Student: The target is a STAS/SEC14 domain-containing protein from unclassified Methylophaga.

Target sequence: MAMLMNFEDEALIVFYISGVLAKDEFERSLVEAEPYLQRGEAKVLSLISDFLGVDSNADWSDSSFQQRNDELIEKMAIVCEPQWKEATAIFTLKGLRPFPIIHFTAENEAAARTWLLTDTP

Starting minibinder: MKEKIKEKWEEVEEIYNSADKSTKDELRKIVREYANEFVKEGFDDPDVKLKILEKLLEVIKEILK

Computed backbone of the complex, before any changes:
């Protein structure tokens, strides 16, 4: 299983991502997160480890889920290996969303969680 | 190479941030339409990634004229 969703620390929507990300697992995890997004001001953490990329045979151009839920997100942190920083920034449309997305390296996961739980931007 | 990719993405961000709301929505749609090309050819390859970004910027600038 390449992607899992968990609600942690009574505040964080956390995605665990590894291996090759499949479109159906991506969509399932987003649907699973939806009840927590509906609370508004959502704080999202994507933990990416041992990443091998995304399924290149799938259609990744549909973003209807993000379009209907983006206004419910307050902050997003991406924890990933440095080699994936640019790809994940582009894939998530970093800077083109109504909320900030900040990248952290794996050794700085605690800083990512602290930033998400703090009321500063 | 990573620095050039960052600079091109920052250029996309600058255009986005200066646009009105309806243009912002159109820009996000355009960027998403490139997602499959990016995934198939550019996700792991810095040179291909830069080419896709350059093509994306050309399209964006044409729409904004």
């Amino acid at each position: 299983m390449a992607m899992l969703m968990n609600f942690e620390d009574e505040a964080l929507i956390v995605f665990y991502i590894s291996g090759v990300l499949a479109k159906d697992e991506f969509e399932r995890s987003l649907v699973e997160a939806e009840p927590y997004l509906q609370r508004g001001e959502a704080k999202v953490l994507s933990l990416i480890s041992d990443f091998l990329g995304v399924d290149s045979n799938a259609d990744w151009s549909d973003s209807s889920f993000q379009q209907r839920n983006d206004e419910l997100i307050e902050k997003m942190a991406i924890v990933c290996e440095p080699q994936w920083k640019e790809a994940t920034a582009i894939f998530t449309l970093k800077g083109l969303r109504p909320f900030p997305i900040i990248h952290f390296t794996a050794e700085n996961e605690a800083a990512a969680r602290t930033w998400l739980l703090t009321d500063t931007p | 190479m990573k620095e050039k990719i960052k600079e091109k993405w920052e250029e996309v961000e600058e255009i986005y941030n200066s646009a009105d709301k309806s243009t912002k929505d159109e820009l996000r749609k355009i960027v998403r339409e490139y997602a499959n090309e990016f995934v198939k050819e550019g996700f792991d390859d810095p040179d291909v990634k830069l080419k896709i970004l350059e093509k994306l910027l050309e399209v964006i600038k044409e729409i904004l004229k």

Tutor: Every structure and outcome here comes from a prediction model, and none has been measured.

Student: In the starting design, our reference, binder Lys40 just grazes target Ser56. Is K40V an upgrade?

Tutor: No, a predicted downgrade. The model cannot place this design on the target with confidence, so there are no reliable contacts to explain why.

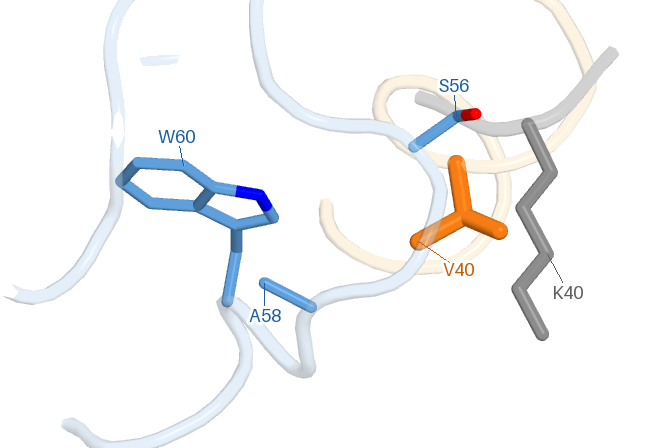
K40V near target Ser56, Ala58 and Trp60, with the old side chain gray, the new one orange and target residues blue. Here and below, any dashes link polar atoms that lie close in one sampled model; the text counts only contacts that most of the models share.

Student: Binder Lys49, in helix 3, brushes target Glu86 and Ala87. If the reference acquires K49R, which way would binding move?

Tutor: Probably nowhere. Arginine forms a salt bridge with Glu86 and reaches target Ile90, while binder Lys21 pairs with target Glu71. These additions bring no apparent benefit, so Lys49 stays.

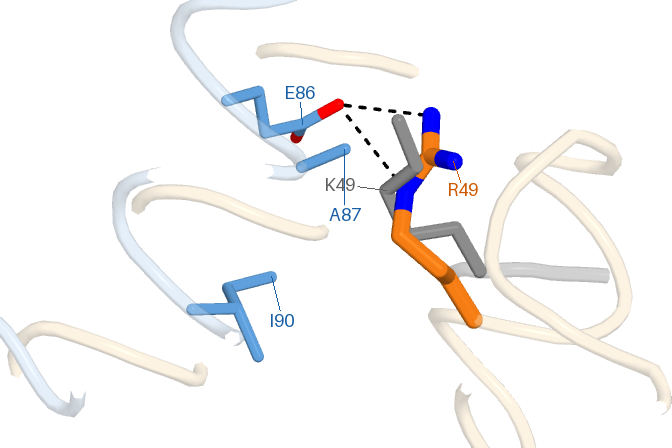
K49R with target Glu86, Ala87 and Ile90.

Student: Binder Lys2, in helix 1, rests against target Glu86. Does the K2M design bind more tightly or more loosely?

Tutor: Neither; it is predicted to bind about as well. Methionine also rests against Glu86, suggesting that lysine's charge contributes little here. The reference is unchanged.

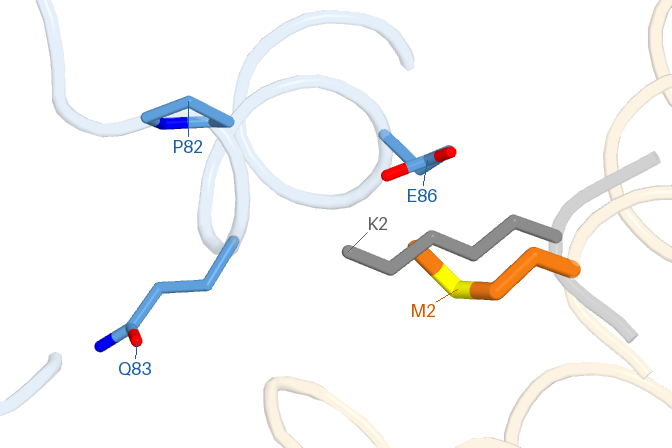
K2M with target Pro82, Gln83 and Glu86.

Student: Binder Ala35, in helix 2, touches target Trp60. What is the net effect of A35M?

Tutor: A large predicted gain. Methionine keeps Trp60 and extends to target Phe91. Its long, flexible, nonpolar side chain probably fills space between these aromatic rings that alanine leaves empty. This becomes the reference.

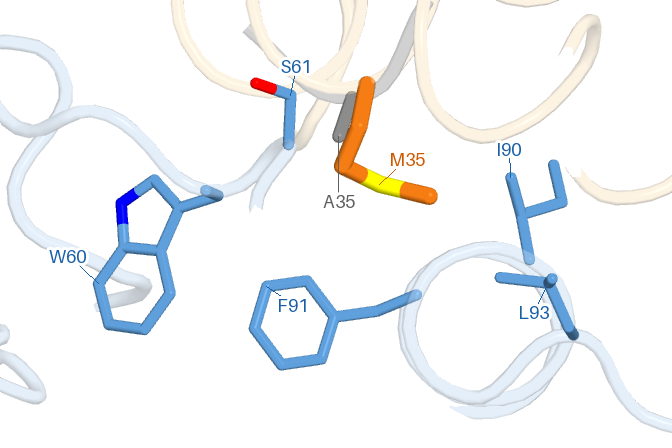
A35M with target Trp60, Ile90, Phe91 and Leu93.

Student: A turn further on, binder Phe38 lies against target Ala87 and Ile90. Is F38L an upgrade?

Tutor: No, the model makes it a downgrade. Leucine only skims Ile90. Binder Arg32 gains hydrogen bonds to target Gln66 and the Phe91 backbone, but these apparently cannot offset the looser nonpolar fit.

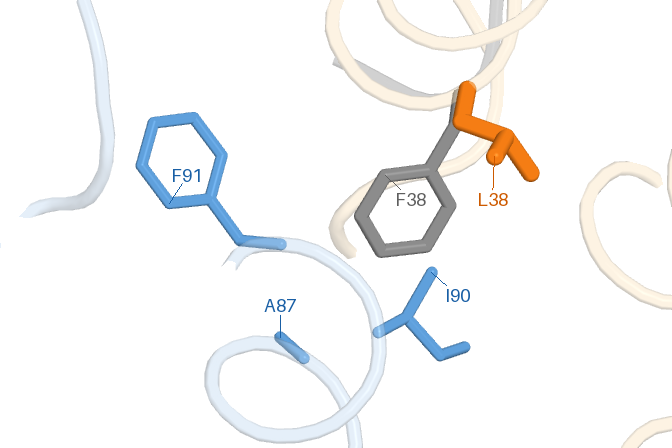
F38L with target Ala87, Ile90 and Phe91.

Student: Binder Tyr16, in helix 1, touches target Leu96 and hydrogen-bonds to its backbone. Where would Y16H move binding?

Tutor: Upward, most likely. Histidine preserves both interactions, and binder Asn17 gains a hydrogen bond to the backbone of target Gly95. The smaller ring may let the helix settle better against this loop. We carry His16 forward with Met35.

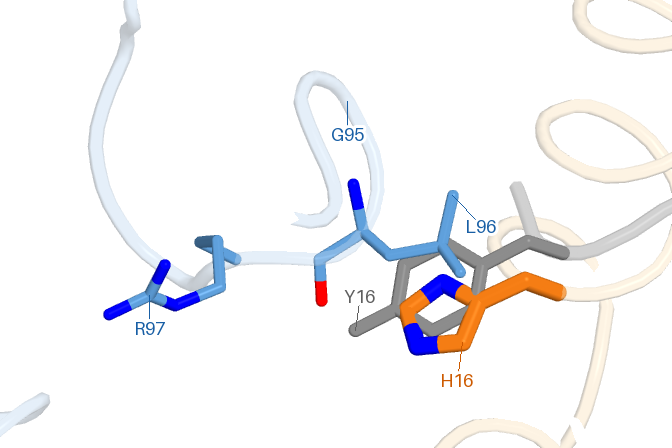
Y16H with target Gly95, Leu96 and Arg97.

Student: Binder Phe38 now contacts target Ala87, Ile90 and Phe91. Does F38N bind more tightly or more loosely than the reference?

Tutor: Far more loosely, by prediction. Asparagine makes no lasting contact, and binder Val39 and Phe43 lose some of theirs. A short polar side chain probably suits this greasy patch poorly.

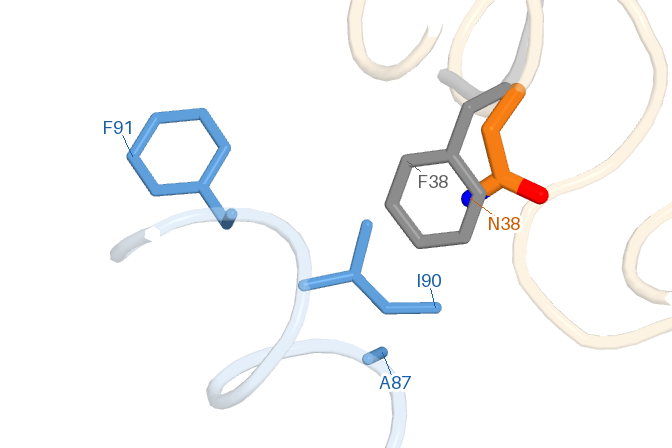
F38N with target Ala87, Ile90 and Phe91.

Student: The next design pairs K2R with F38I. Binder Lys2 touches target Glu86, and Phe38 covers that same patch. What is the net effect?

Tutor: A predicted gain, so both enter the reference. Arg2 forms a salt bridge with Glu86 and a hydrogen bond to the backbone of target Gln83. Ile38 holds only target Ile90, which binder Met35 now touches too. Arginine's broad charged tip may anchor helix 1, and isoleucine may fit better than leucine, but neither mutation appears alone, so we cannot assign the credit.

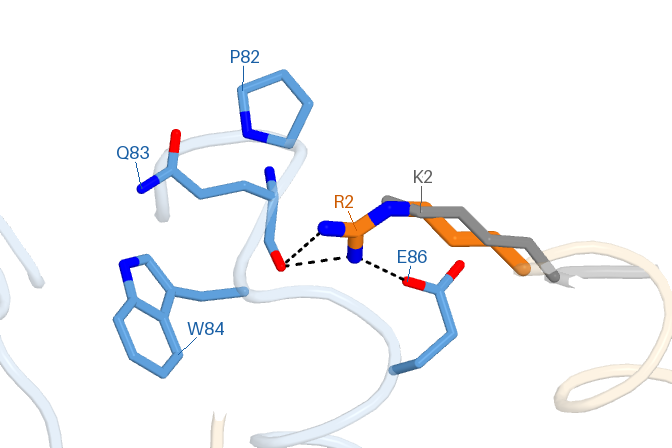
K2R with target Pro82, Gln83, Trp84 and Glu86.

Student: Binder Arg32, in helix 2, contacts target Ser61, Ser63, Gln66 and Leu93, close to the like charge of target Arg97. Is R32E an upgrade?

Tutor: No, a large predicted downgrade. Glutamate hydrogen-bonds to Ser63 and target Gln67 and still touches Leu93, but binder Arg28 and Val31 lose Leu93, and Arg28 also loses target Leu96. That nonpolar packing seems to matter more than relieving the repulsion.

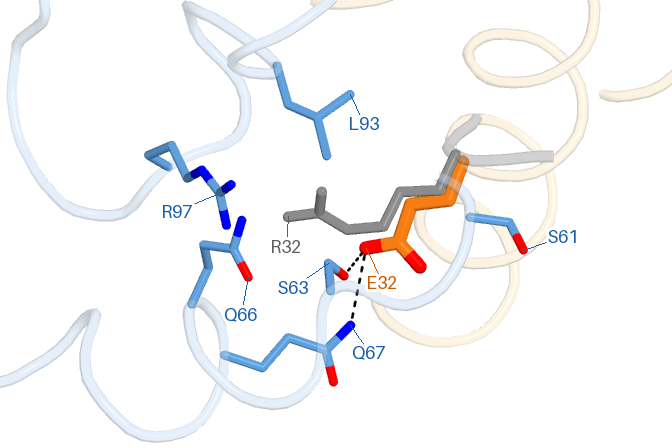
R32E with target Ser61, Ser63, Gln66, Gln67, Leu93 and Arg97.

Student: Binder Arg28 leans on target Leu93 and Leu96. Binder Phe43, in a loop, nestles among target Phe51, Gly53, Val54, Trp84, Ala87 and Phe91. Where would R28K plus F43Y move binding?

Tutor: Sharply downward, most likely. Lys28 only brushes Leu96, and Tyr43 loses Phe51 and Phe91. Lysine offers less surface than arginine, and tyrosine's hydroxyl may be unwelcome in a nonpolar pocket. Either or both could be responsible.

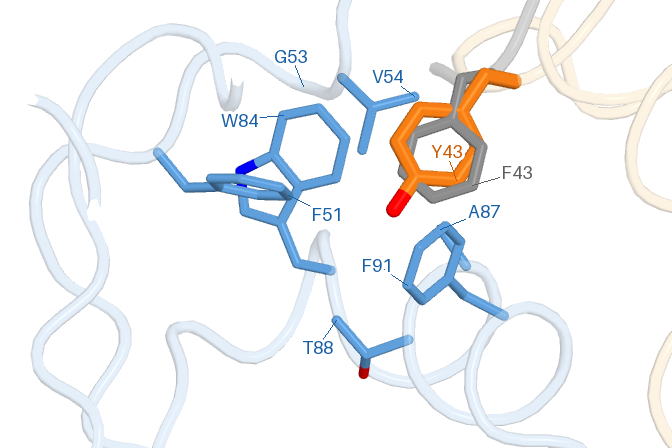
F43Y with target Phe51, Gly53, Val54, Trp84, Ala87 and Phe91.

Student: With Phe43 back in that pocket, does F43T alone bind more tightly or more loosely?

Tutor: Much more loosely, the model says. Threonine has no stable contact with the target, and even the distant binder Arg2 loses target Gln83. The pocket probably needs a large nonpolar ring to hold the binder in position.

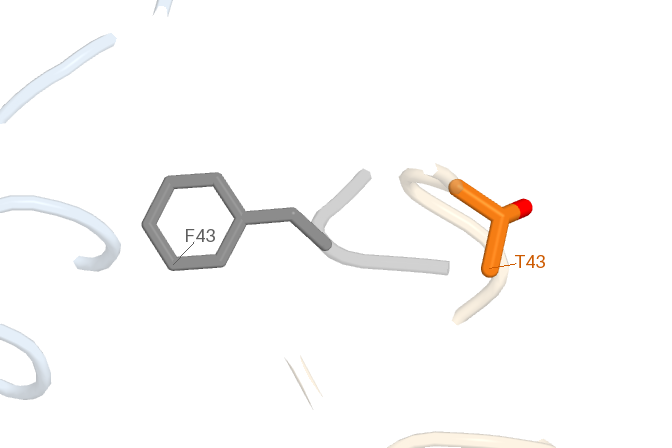
F43T, with the old binder laid onto the new pose and no target residue close enough to draw.

Student: Binder Leu53, in helix 3, sits against target Ile90. What is the net effect of L53M?

Tutor: A large predicted loss. Methionine scarcely reaches Ile90, and binder Arg2 loses its salt bridge and hydrogen bond. Leucine's branched shape may brace this part of the interface in a way that a flexible chain cannot.

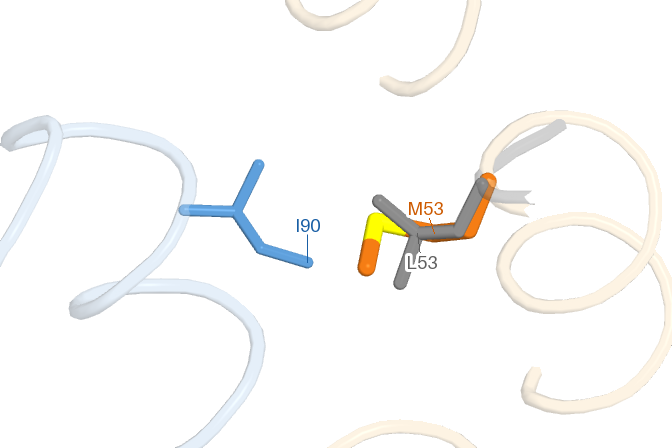
L53M with target Ile90.

Student: Binder Asn17, in helix 1, hydrogen-bonds to the backbone of target Gly95. Is N17I an upgrade?

Tutor: No, a predicted downgrade. Isoleucine's side chain cannot make that bond and finds no steady partner, while binder Arg2 again loses its polar contacts. The target backbone here probably favors a polar neighbor.

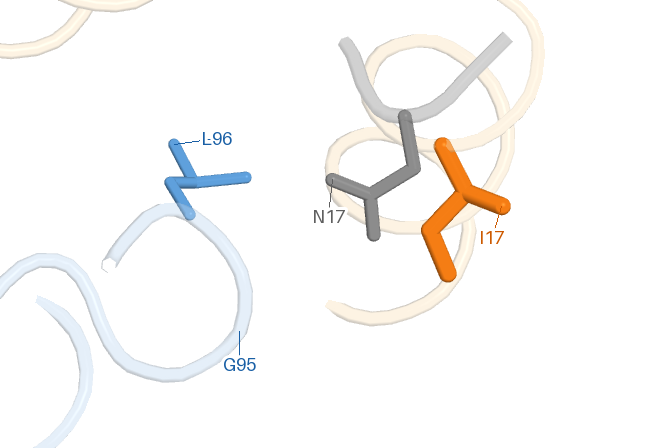
N17I with target Gly95 and Leu96.

Student: Back to binder Arg28, against target Leu93 and Leu96. Where would R28F move binding?

Tutor: Downward, most likely. Phenylalanine keeps both leucines and adds target Arg97. Binder Arg32 leaves target Gln66 and hydrogen-bonds to the target backbone from Trp60 to Asp62. Those contacts look reasonable and do not readily explain the loss.

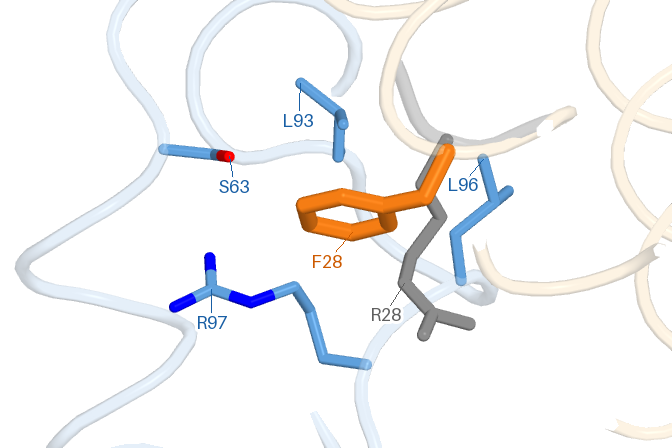
R28F with target Ser63, Leu93, Leu96 and Arg97.

Student: In the present reference, binder His16 rests on target Leu96. Does H16Q bind more tightly or more loosely?

Tutor: It is predicted to bind far more loosely. Glutamine touches Leu96 and target Gly95, but binder Asn17 loses its hydrogen bond and binder Ile38 loses target Ile90. A compact ring may seat the helix better than a flexible amide.

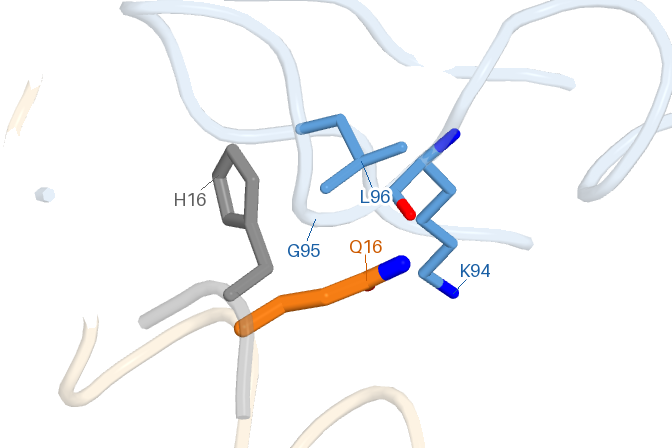
H16Q by target Lys94, Gly95 and Leu96, with the old binder laid onto the new pose.

Student: Binder Lys40 grazes target Ser56, and binder Asp44, in the loop, touches target Trp84. What is the net effect of K40L with D44L?

Tutor: A large predicted loss. The leucines contact Ser56 and Trp84 respectively, but binder Asn17 loses its hydrogen bond and binder Val31 loses target Leu96. These edge positions may prefer charged, water-facing side chains. That would fit K40V too, though this design cannot separate its two mutations.

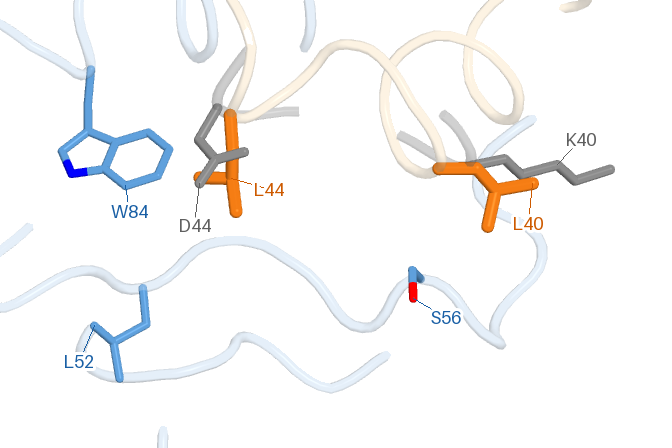
K40L and D44L with target Leu52, Ser56 and Trp84.

Student: Which design is best overall?

Tutor: The one carrying K2R, Y16H, A35M and F38I. It has a confidently modelled interface and is predicted to bind far better than the start.

Final sequence: MREKIKEKWEEVEEIHNSADKSTKDELRKIVREYMNEIVKEGFDDPDVKLKILEKLLEVIKEILK

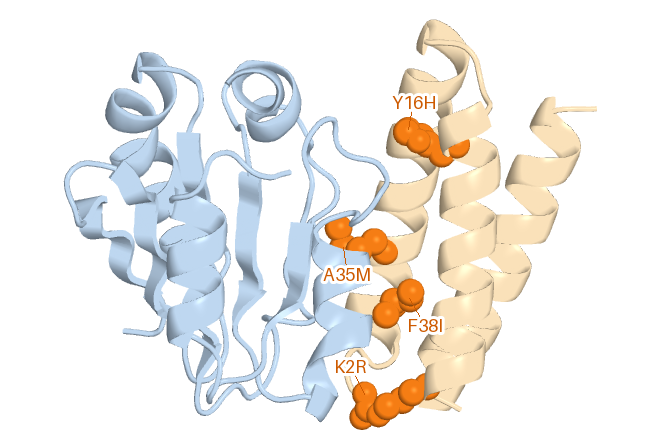
The final complex, with the target pale blue, the binder pale orange and the side chains that differ from the start as orange spheres.

Student: So what does this target want from a binder?

Tutor: The predictions favor a closely fitted nonpolar center. That means binder Phe43 in the pocket lined by target Phe51, Trp84 and Phe91, Met35 reaching target Trp60 and Phe91, and Leu53 and a nonpolar residue 38 against target Ile90. Binder Trp9, Val31 and Val39 add packing, though their importance is untested.

Along the target stretch from Leu93 to Leu96, they favor binder His16's small ring, Asn17's hydrogen bond, and the long side chains of Arg28 and Arg32. At the other end, binder Arg2 pairs with target Glu86, although its benefit appears only together with Ile38.

They disfavor small polar residues at binder positions 38 and 43, charge reversal at 32, and greasy replacements at 17 and probably around 40 and 44. Even swaps that look mild, such as L53M and F38L, lower predicted binding, and an extra salt bridge need not raise it.